Substitutions in an antibody Fv against a heavy-metal-associated domain

The starting design was an antibody Fv modelled against a heavy-metal-associated domain-containing protein from Marinilactibacillus, possibly just one domain of it. All structures and binding effects described here were predicted by computer, and none was measured in a laboratory.

Target sequence: MKQQLTIKGMKCEGCVNNVQQNLASISTVEKVSVDLDNQTADVDSLTGITEEEAQEALAATAYQVTAIQ

Starting design: VH: QVQLVQSGAEVKKPGASVKVSCRASGYRISDRGISWVRQAPGQGLEWMGWINHPLGETDYSQKLQGRVTMTTDTSTNTVYMELRTLQSDDTAVYYCARELTMKNGDKLLLHMRVWGQGTTVTVSS VL: DVVMTQSPLSLPVTLGQPASISCRSSQSLLSSNGVNQLNWFQQGPGQSPRRLIYKVSERASGVPDRFSGSGSGTDFTLKISRVEAEDVGVYYCMQNLQTPLTFGGGTKVEIK

The predicted pose of the binder on its target:
Amino acid sequence: MKQQLTIKGMKCEGCVNNVQQNLASISTVEKVSVDLDNQTADVDSLTGITEEEAQEALAATAYQVTAIQ
Amino acid sequence: QVQLVQSGAEVKKPGASVKVSCRASGYRISDRGISWVRQAPGQGLEWMGWINHPLGETDYSQKLQGRVTMTTDTSTNTVYMELRTLQSDDTAVYYCARELTMKNGDKLLLHMRVWGQGTTVTVSS
Amino acid sequence: DVVMTQSPLSLPVTLGQPASISCRSSQSLLSSNGVNQLNWFQQGPGQSPRRLIYKVSERASGVPDRFSGSGSGTDFTLKISRVEAEDVGVYYCMQNLQTPLTFGGGTKVEIK
Repeated sequence: MKQQLTIKGMKCEGCVNNVQQNLASISTVEKVSVDLDNQTADVDSLTGITEEEAQEALAATAYQVTAIQ
Repeated sequence: QVQLVQSGAEVKKPGASVKVSCRASGYRISDRGISWVRQAPGQGLEWMGWINHPLGETDYSQKLQGRVTMTTDTSTNTVYMELRTLQSDDTAVYYCARELTMKNGDKLLLHMRVWGQGTTVTVSS
Repeated sequence: DVVMTQSPLSLPVTLGQPASISCRSSQSLLSSNGVNQLNWFQQGPGQSPRRLIYKVSERASGVPDRFSGSGSGTDFTLKISRVEAEDVGVYYCMQNLQTPLTFGGGTKVEIK
């Protein structure tokens, strides 16, 4: 299942890696591709994720999920 | 809108088995894992184990190994917990809880988010 | 197994006053990604548990901001800034760093 997240707070390439690692920590997520310029993350998962689940994976970080499509 | 509805109360004799159902609505049980937690009268919460259909995994607490089995029926969107060889100290309220499962190295982090209403199991002579 | 110890066991509180609950773990709850894996659950009378706090200080959806969590390593605290009648019940900490998941013994909050 392929979804795109909009994420506020990504300012550098270190942020990209951090967002990628935290979203990929969701056990059913297979692939994460982060676009710093567009402030998005493309997520490929077995069973989909919700906005709340994505935010839970990014909790205790500076990043905020604002949309999922 | 995610809900977990459990089967009704059970009274059992020592040595018998019980099978508690947990029917999900608002999502498919093939999409997330389920933990089982029990609570003896007047006591705290005890994690029993989990079944994770997306990963094809189960894990049971060491205390209950050999006596507990967790299964799924995707056609009815229902998870089952069977506890065998019941003793009086198995008297408890049994809860199912839906999870988000995350990874931490080789370990899995279980995030229990939505709980069923509980099923009272009484084991008495 | 990680042992979780709560105090106090019973906490009578006047409505509108603060409450504070302590939880200690037998080992650090810090995961390899730098996040402490400590949760708080609330169980009202005759109700199922519900999650209040995860990752030490993050409120679950729908949880009022009068609930806050803090701590690190092995020592954690749940605070209720102004206790309301609906806050009566038993509060449990739980670690989800590793299986078996383990809970504290509970703290019963009641109105005096």

Residues are numbered sequentially along each chain, and antibody residues are called heavy or light. Heavy CDR-H3 lay along target Ser25 to Ser27, pairing backbone with backbone, while heavy Asp31, Arg32 and Pro54 gathered around target Thr47. Heavy Arg32, Arg98 and Arg113 and light Arg51 formed salt bridges with an acidic helix bearing target Glu52, Glu53 and Glu56. Light Tyr54, Lys55 and Glu58 rested against target Ala59. Each round was compared with the working design, the best one so far.

Round 1. When light Tyr54Lys and Ser61Pro were introduced, predicted binding declined sharply. The framework tyrosine had rested on target Glu56 and Ala59, while the CDR-L2 serine only grazed target Glu52. The variant could not be placed reliably. Lysine offers a complementary charge but no flat packing surface, and proline restricts the backbone, so either could have been responsible.

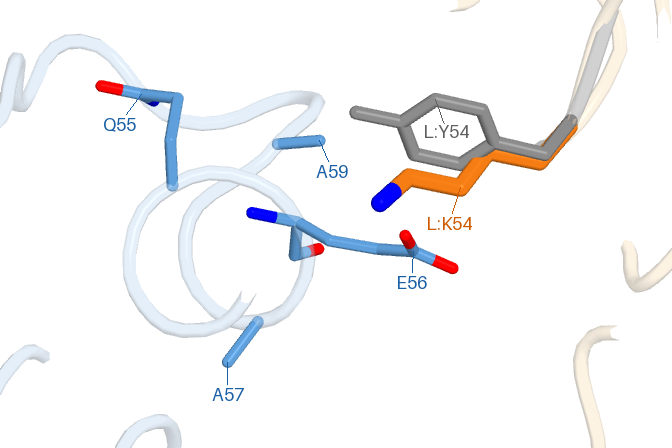
Light Tyr54Lys is overlaid on the earlier pose near target Glu56 and Ala59, with the old side chain gray, the new one orange and the target blue. Only one of the repeated predictions is pictured each time, with dashes for its possible hydrogen bonds; the text goes by what most predictions agree on, which may be fewer bonds.

Round 2. Basically, heavy Pro54Lys and Leu100Lys pushed predicted binding far downward. The CDR-H2 proline had fitted against target Thr28 and Thr47, and the CDR-H3 leucine against target Glu53. No dependable pose emerged, suggesting that extra positive charge could not replace nonpolar packing, even on an acidic target.

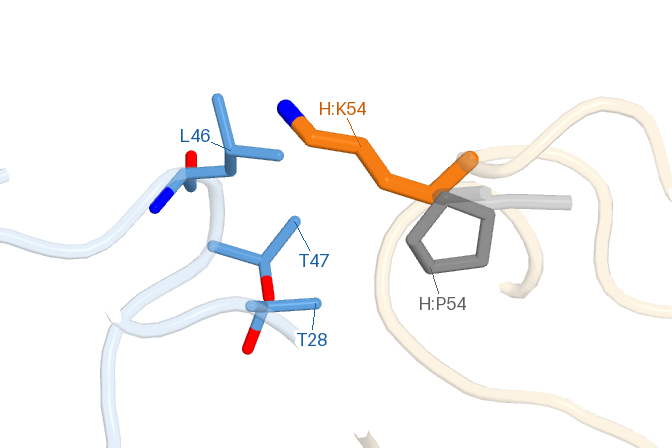
Heavy Pro54Lys is overlaid on the earlier pose near target Thr28 and Thr47.

Round 3. If heavy Arg32Tyr and Arg98Lys were introduced, the computed verdict for binding was severe impairment. Both arginines had formed salt bridges with target Glu53, and heavy Arg32, in CDR-H1, also hydrogen-bonded to target Thr47 and the Gly48 backbone. The new pose was uncertain. Tyrosine lacks the charge, and lysine lacks arginine's broad array of hydrogen-bond donors, which may have undone this network.

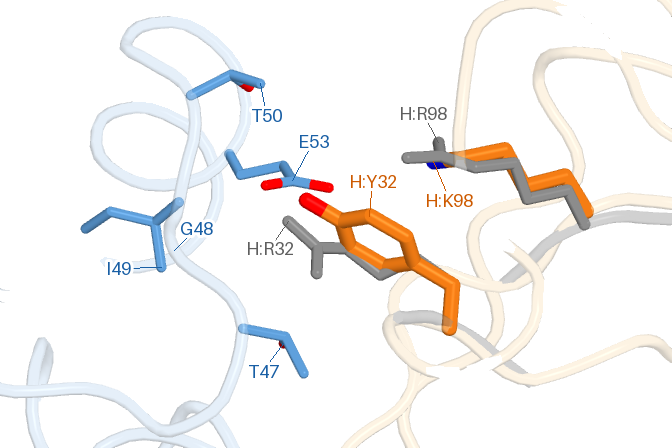
Heavy Arg32Tyr and Arg98Lys are overlaid on the earlier pose near target Thr47, Gly48 and Glu53.

Round 4. Carrying heavy Thr101Val, heavy Leu108Tyr and light Val56Ala, the modelled complex appeared more stable than the working design. Valine, shaped like threonine, preserved the packing and backbone hydrogen bonds with target Ser27, so the hydroxyl seemed dispensable. Heavy Tyr108 newly brushed that serine, and light position 56 stayed off the interface. Packing of heavy His111 on target Glu56 and light Lys55 on target Ala59 disappeared. The contacts did not explain the gain, and all three substitutions were carried forward.

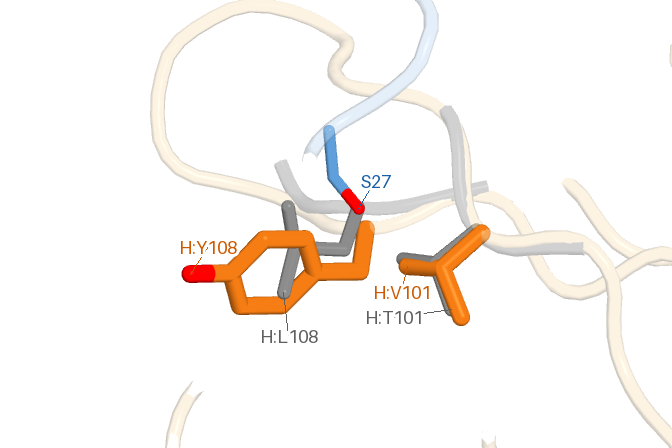
Heavy Thr101Val and Leu108Tyr are shown with target Ser27.

Round 5. When heavy Asp31Tyr and Tyr108Gln were introduced, predicted binding fell steeply. The CDR-H1 aspartate had packed on target Thr47 and hydrogen-bonded to it through the backbone, whereas heavy Tyr108 hardly reached the target. No reliable pose was found. A bulky ring may have crowded target Thr47, or glutamine may have unsettled CDR-H3.

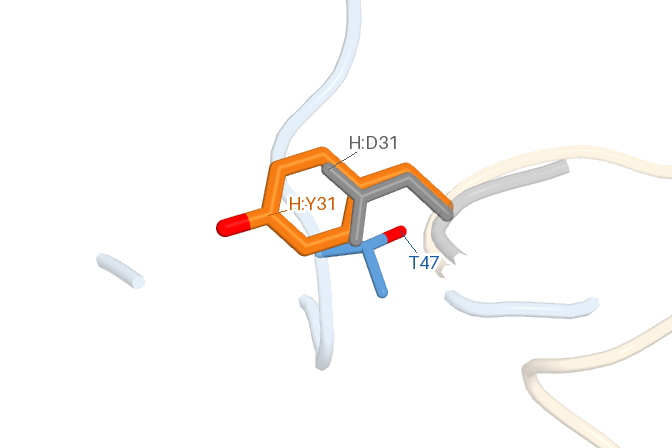
Heavy Asp31Tyr is shown with target Thr47.

Round 6. Basically, heavy Leu100Arg and Arg113His drove predicted binding far lower. The leucine had lain on target Glu53 and Glu56, and the CDR-H3 arginine had formed salt bridges with those residues and Glu52. The variant's placement was unresolved. Histidine is shorter and mostly neutral, and a new arginine in a packing position apparently could not compensate.

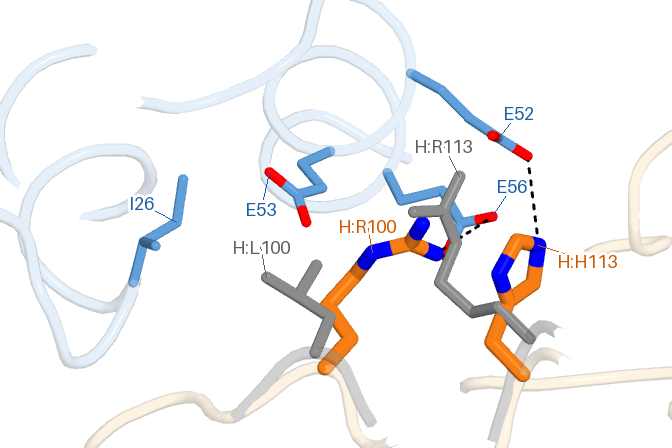
Heavy Leu100Arg and Arg113His are shown with target Ile26, Glu52, Glu53 and Glu56.

Round 7. If heavy Val101Arg and light Ser61Gly were introduced, the predicted verdict was a large loss of binding. The valine had sat against target Ser27, where the backbones paired, while light Ser61 only skimmed target Glu52. No convincing pose remained. Arginine may have been too long for that close approach, though glycine could also have loosened CDR-L2.

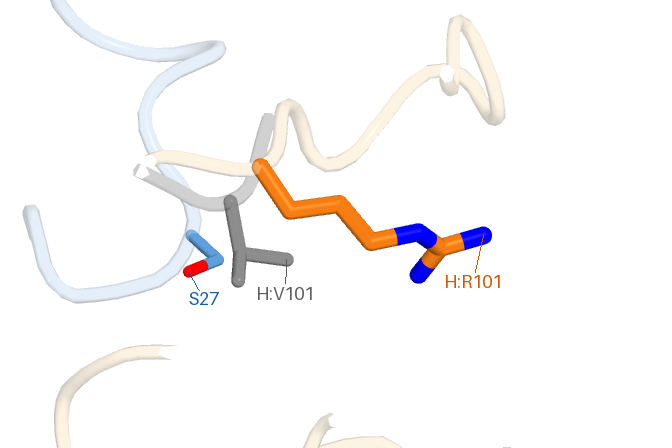
Heavy Val101Arg is shown with target Ser27.

Round 8. Carrying heavy Asp31Gln and light Tyr54Leu, the modelled complex appeared far less stable than the working design. Glutamine kept the aspartate's contacts with target Thr47, while leucine still touched target Glu56 but no longer Ala59. Light Lys55 lost its hydrogen bond to the target Ala57 backbone, although heavy Arg113 gained packing on target Glu52. The losses clustered around light position 54, hinting that its ring mattered, but that substitution was not tested alone.

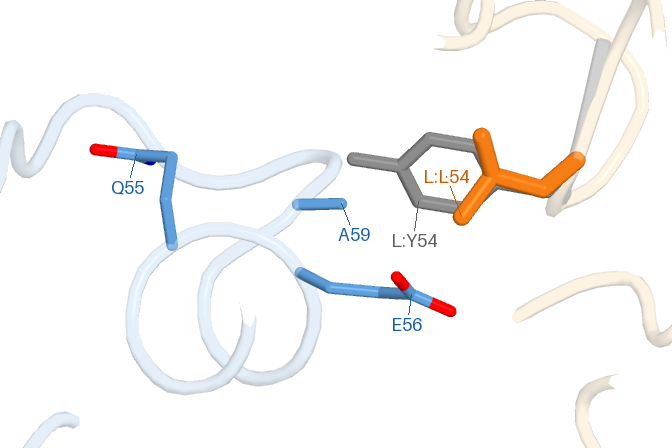
Light Tyr54Leu is shown with target Gln55, Glu56 and Ala59.

Round 9. When heavy Leu100Asn and light Tyr54Gln were introduced, predicted binding dropped heavily. Both original residues had packed on target Glu56, with the leucine also covering Glu53 and the tyrosine Ala59. The variant had no trustworthy pose. Glutamate has a nonpolar stem beneath its charged tip, and polar amides probably covered such surfaces poorly.

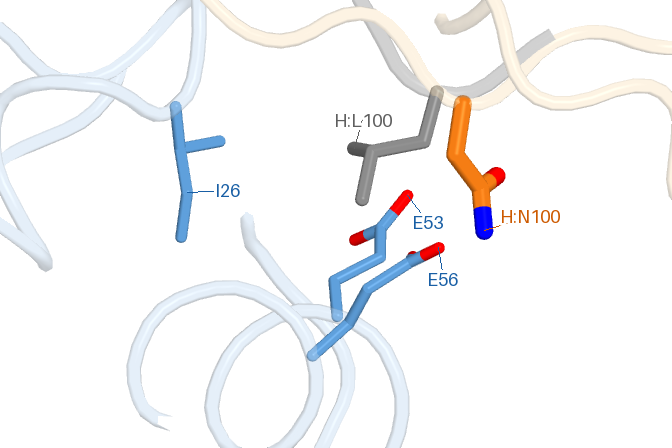
Heavy Leu100Asn is shown with target Ile26, Glu53 and Glu56.

Round 10. Basically, heavy Arg98Gly and Arg113Phe sent predicted binding steeply downward. These CDR-H3 arginines had between them formed salt bridges with target Glu52, Glu53 and Glu56. Neither replacement can pair with a carboxylate in that way, which plausibly explained why no reliable pose was obtained.

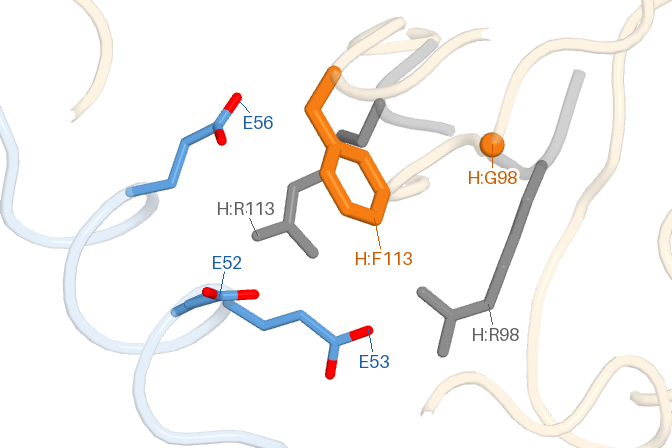
Heavy Arg98Gly and Arg113Phe are shown with target Glu52, Glu53 and Glu56.

Round 11. If heavy Thr58Ile and Met102Leu were introduced, the computed verdict for binding was improvement. In CDR-H3, methionine had stretched across target Ser25, Glu56 and Ala57, whereas leucine settled on Ser25 and Ile26. A branched, less flexible side chain may have fitted this patch better. Heavy position 58, in CDR-H2, made no lasting target contact before or after, but an indirect contribution remained possible. Both substitutions entered the working design.

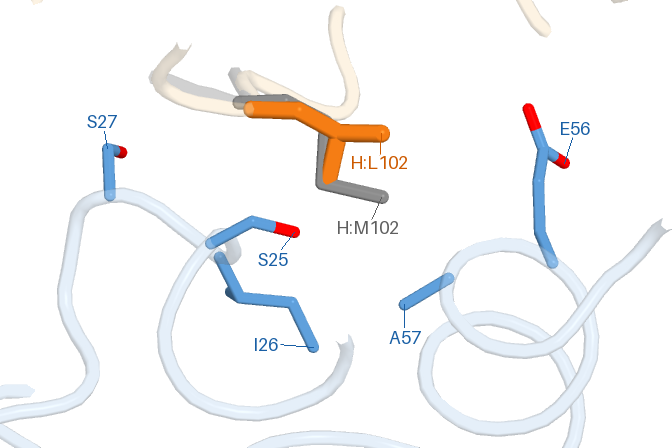
Heavy Met102Leu is shown with target Ser25, Ile26, Glu56 and Ala57.

Round 12. Carrying heavy Lys103Gln and light Lys55Trp, the modelled complex appeared much less stable than the working design. The heavy lysine had paired its backbone with target Ser25 and leaned on Ser27, while the light lysine hydrogen-bonded to the target Glu56 backbone. The new arrangement was uncertain. Losing positive charge near an acidic surface, or adding tryptophan's bulk, could have accounted for this.

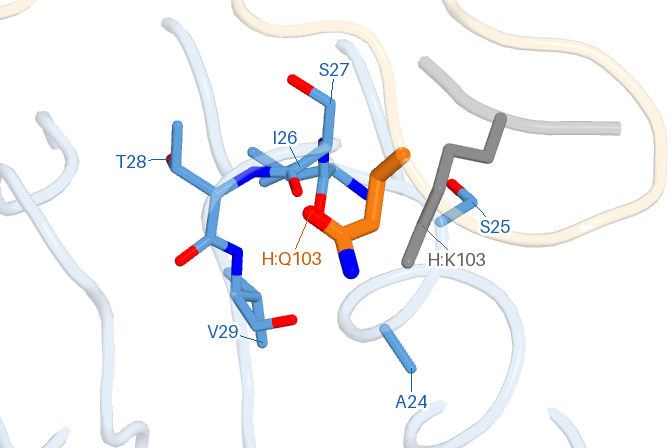
Heavy Lys103Gln is overlaid on the earlier pose near target Ser25 and Ser27.

Round 13. When heavy Leu100Gln, Val101Ile and Arg113His were introduced, predicted binding declined greatly. The original residues had supplied, respectively, packing on target Glu53 and Glu56, backbone pairing with Ser27, and salt bridges to Glu52 and Glu56. No pose was dependable. With a nonpolar group and a charge removed together, little could be inferred about the milder change to isoleucine.

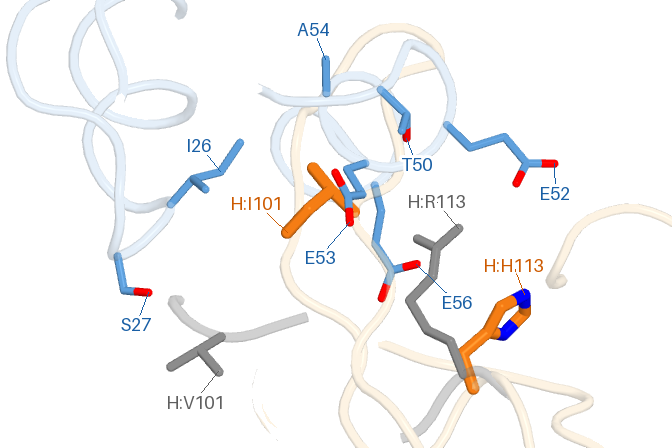
Heavy Val101Ile and Arg113His are overlaid on the earlier pose near target Ser27, Glu52 and Glu56.

Round 14. Basically, heavy Leu100Phe and light Glu58Asn pushed predicted binding upward. Phenylalanine kept leucine's packing on target Glu53 and Glu56 and also reached Ile26, perhaps filling the space more fully. In CDR-L2, glutamate had packed on target Ala59 and Ala60 and hydrogen-bonded to the Ala60 backbone, whereas asparagine only brushed Ala59. Removing a negative charge near an acidic target may have offset those losses. The credit could not be divided, and both substitutions were kept.

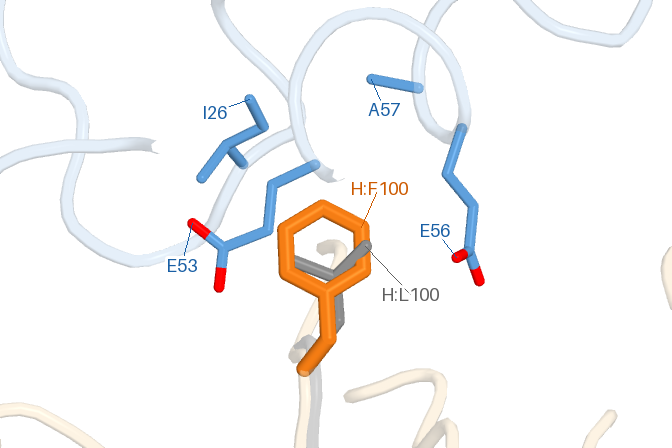
Heavy Leu100Phe is shown with target Ile26, Glu53 and Glu56.

Round 15. If heavy Phe100Tyr and Lys103His were introduced, the predicted verdict for binding was major impairment. The phenylalanine had nestled among target Ile26, Glu53 and Glu56, and the lysine had lain along Ser25 and Ser27. The variant could not be positioned with confidence. Burying tyrosine's hydroxyl may have been costly, as may losing lysine's charge and reach.

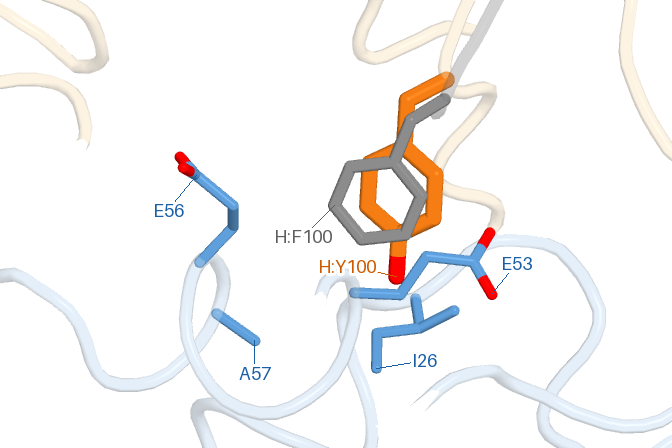
Heavy Phe100Tyr is shown with target Ile26, Glu53 and Glu56.

Round 16. Carrying heavy Phe100Leu, heavy Arg113Met and light Thr99Arg, the modelled complex appeared less stable than the working design. Leucine touched the same target residues as phenylalanine, and light position 99, in CDR-L3, stayed clear of the target. Methionine packed on target Glu52, Glu53 and Glu56 but gave up arginine's salt bridges, a plausible cost. Among smaller shifts, heavy His111 gained a hydrogen bond to target Glu56, heavy Pro54 left target Thr28, and heavy Leu102 traded target Ser25 for Ala57.

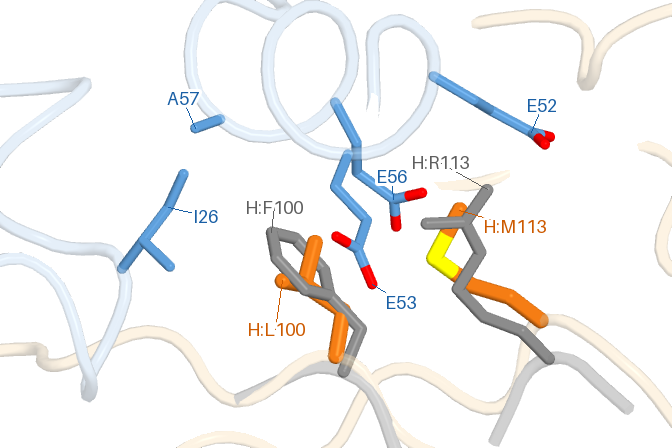
Heavy Phe100Leu and Arg113Met are shown with target Ile26, Glu52, Glu53 and Glu56.

Round 17. When heavy Val101His and Leu102Ser were introduced, predicted binding weakened drastically. These neighbors had held CDR-H3 against target Ser25, Ile26 and Ser27, and no credible pose remained without them. Histidine may have crowded the paired backbones, while serine was probably too small and polar to replace leucine's packing.

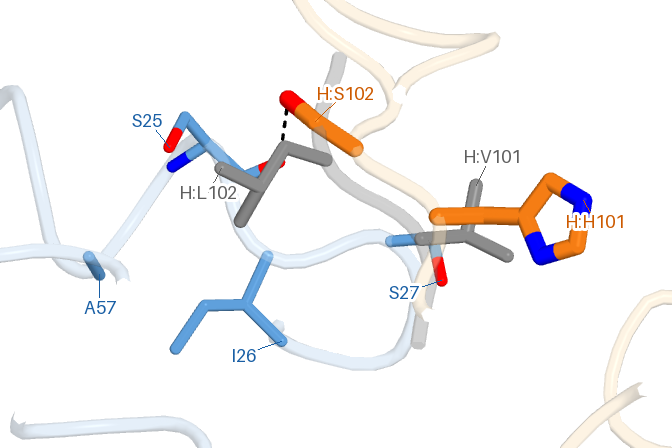
Heavy Val101His and Leu102Ser are shown with target Ser25, Ile26 and Ser27.

Round 18. Basically, heavy Asn52Ala and light Thr99Asn moved predicted binding downward. Neither position made steady target contact before or after. However, heavy Arg32 lost its hydrogen bond to the target Thr47 backbone, and heavy Pro54 its packing on that residue. Heavy Leu55 gained packing on target Ser27, and light Asn58 on target Ala59. Heavy Asn52 may have helped to shape CDR-H2, though its effect was not isolated.

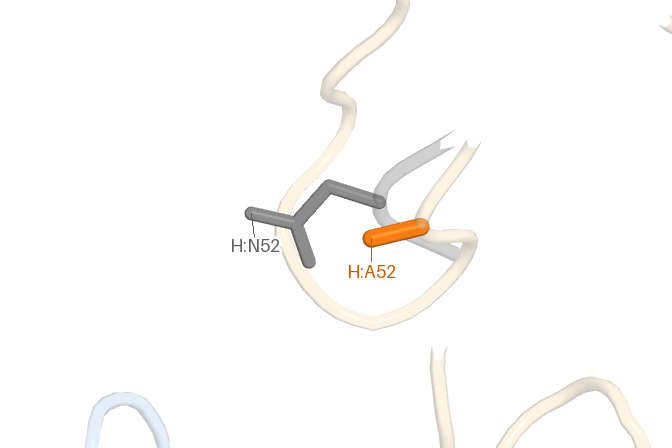
Heavy Asn52Ala is shown with no target residue close enough to be drawn.

The best design overall was the one from round 14. It carried heavy Thr58Ile, Leu100Phe, Thr101Val, Met102Leu and Leu108Tyr, with light Val56Ala and Glu58Asn. Its interface was modelled with confidence, and its predicted binding was far better than that of the starting design.

Final design: VH: QVQLVQSGAEVKKPGASVKVSCRASGYRISDRGISWVRQAPGQGLEWMGWINHPLGEIDYSQKLQGRVTMTTDTSTNTVYMELRTLQSDDTAVYYCAREFVLKNGDKYLLHMRVWGQGTTVTVSS VL: DVVMTQSPLSLPVTLGQPASISCRSSQSLLSSNGVNQLNWFQQGPGQSPRRLIYKASNRASGVPDRFSGSGSGTDFTLKISRVEAEDVGVYYCMQNLQTPLTFGGGTKVEIK

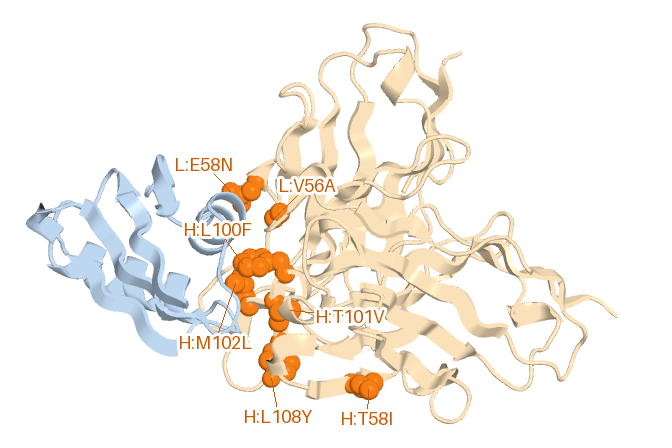
The whole final complex is shown with the target pale blue, the antibody pale orange and the side chains that differ from the start as orange spheres.

Because substitutions always came in groups, the preferences of single positions remained inferences. The predictions favored positive charge facing target Glu52, Glu53 and Glu56, supplied by heavy Arg32, Arg98 and Arg113 and light Arg51. Along target Ser25 to Ser27, they favored close backbone pairing, with a compact valine at heavy 101, a nonpolar leucine at heavy 102 and lysine at heavy 103. Heavy 100 suited a hydrophobic side chain, with phenylalanine in the best design. At the edges, the predictions favored keeping heavy Asp31 and Pro54 against target Thr47, the light Tyr54 ring over target Glu56 and Ala59, and light Lys55 beside the target Glu56 backbone. They argued against replacing the salt-bridging arginines, enlarging heavy 101, or putting polar or charged groups at heavy 100, heavy 102 or light 54, even when a positive charge seemed to complement the acidic target.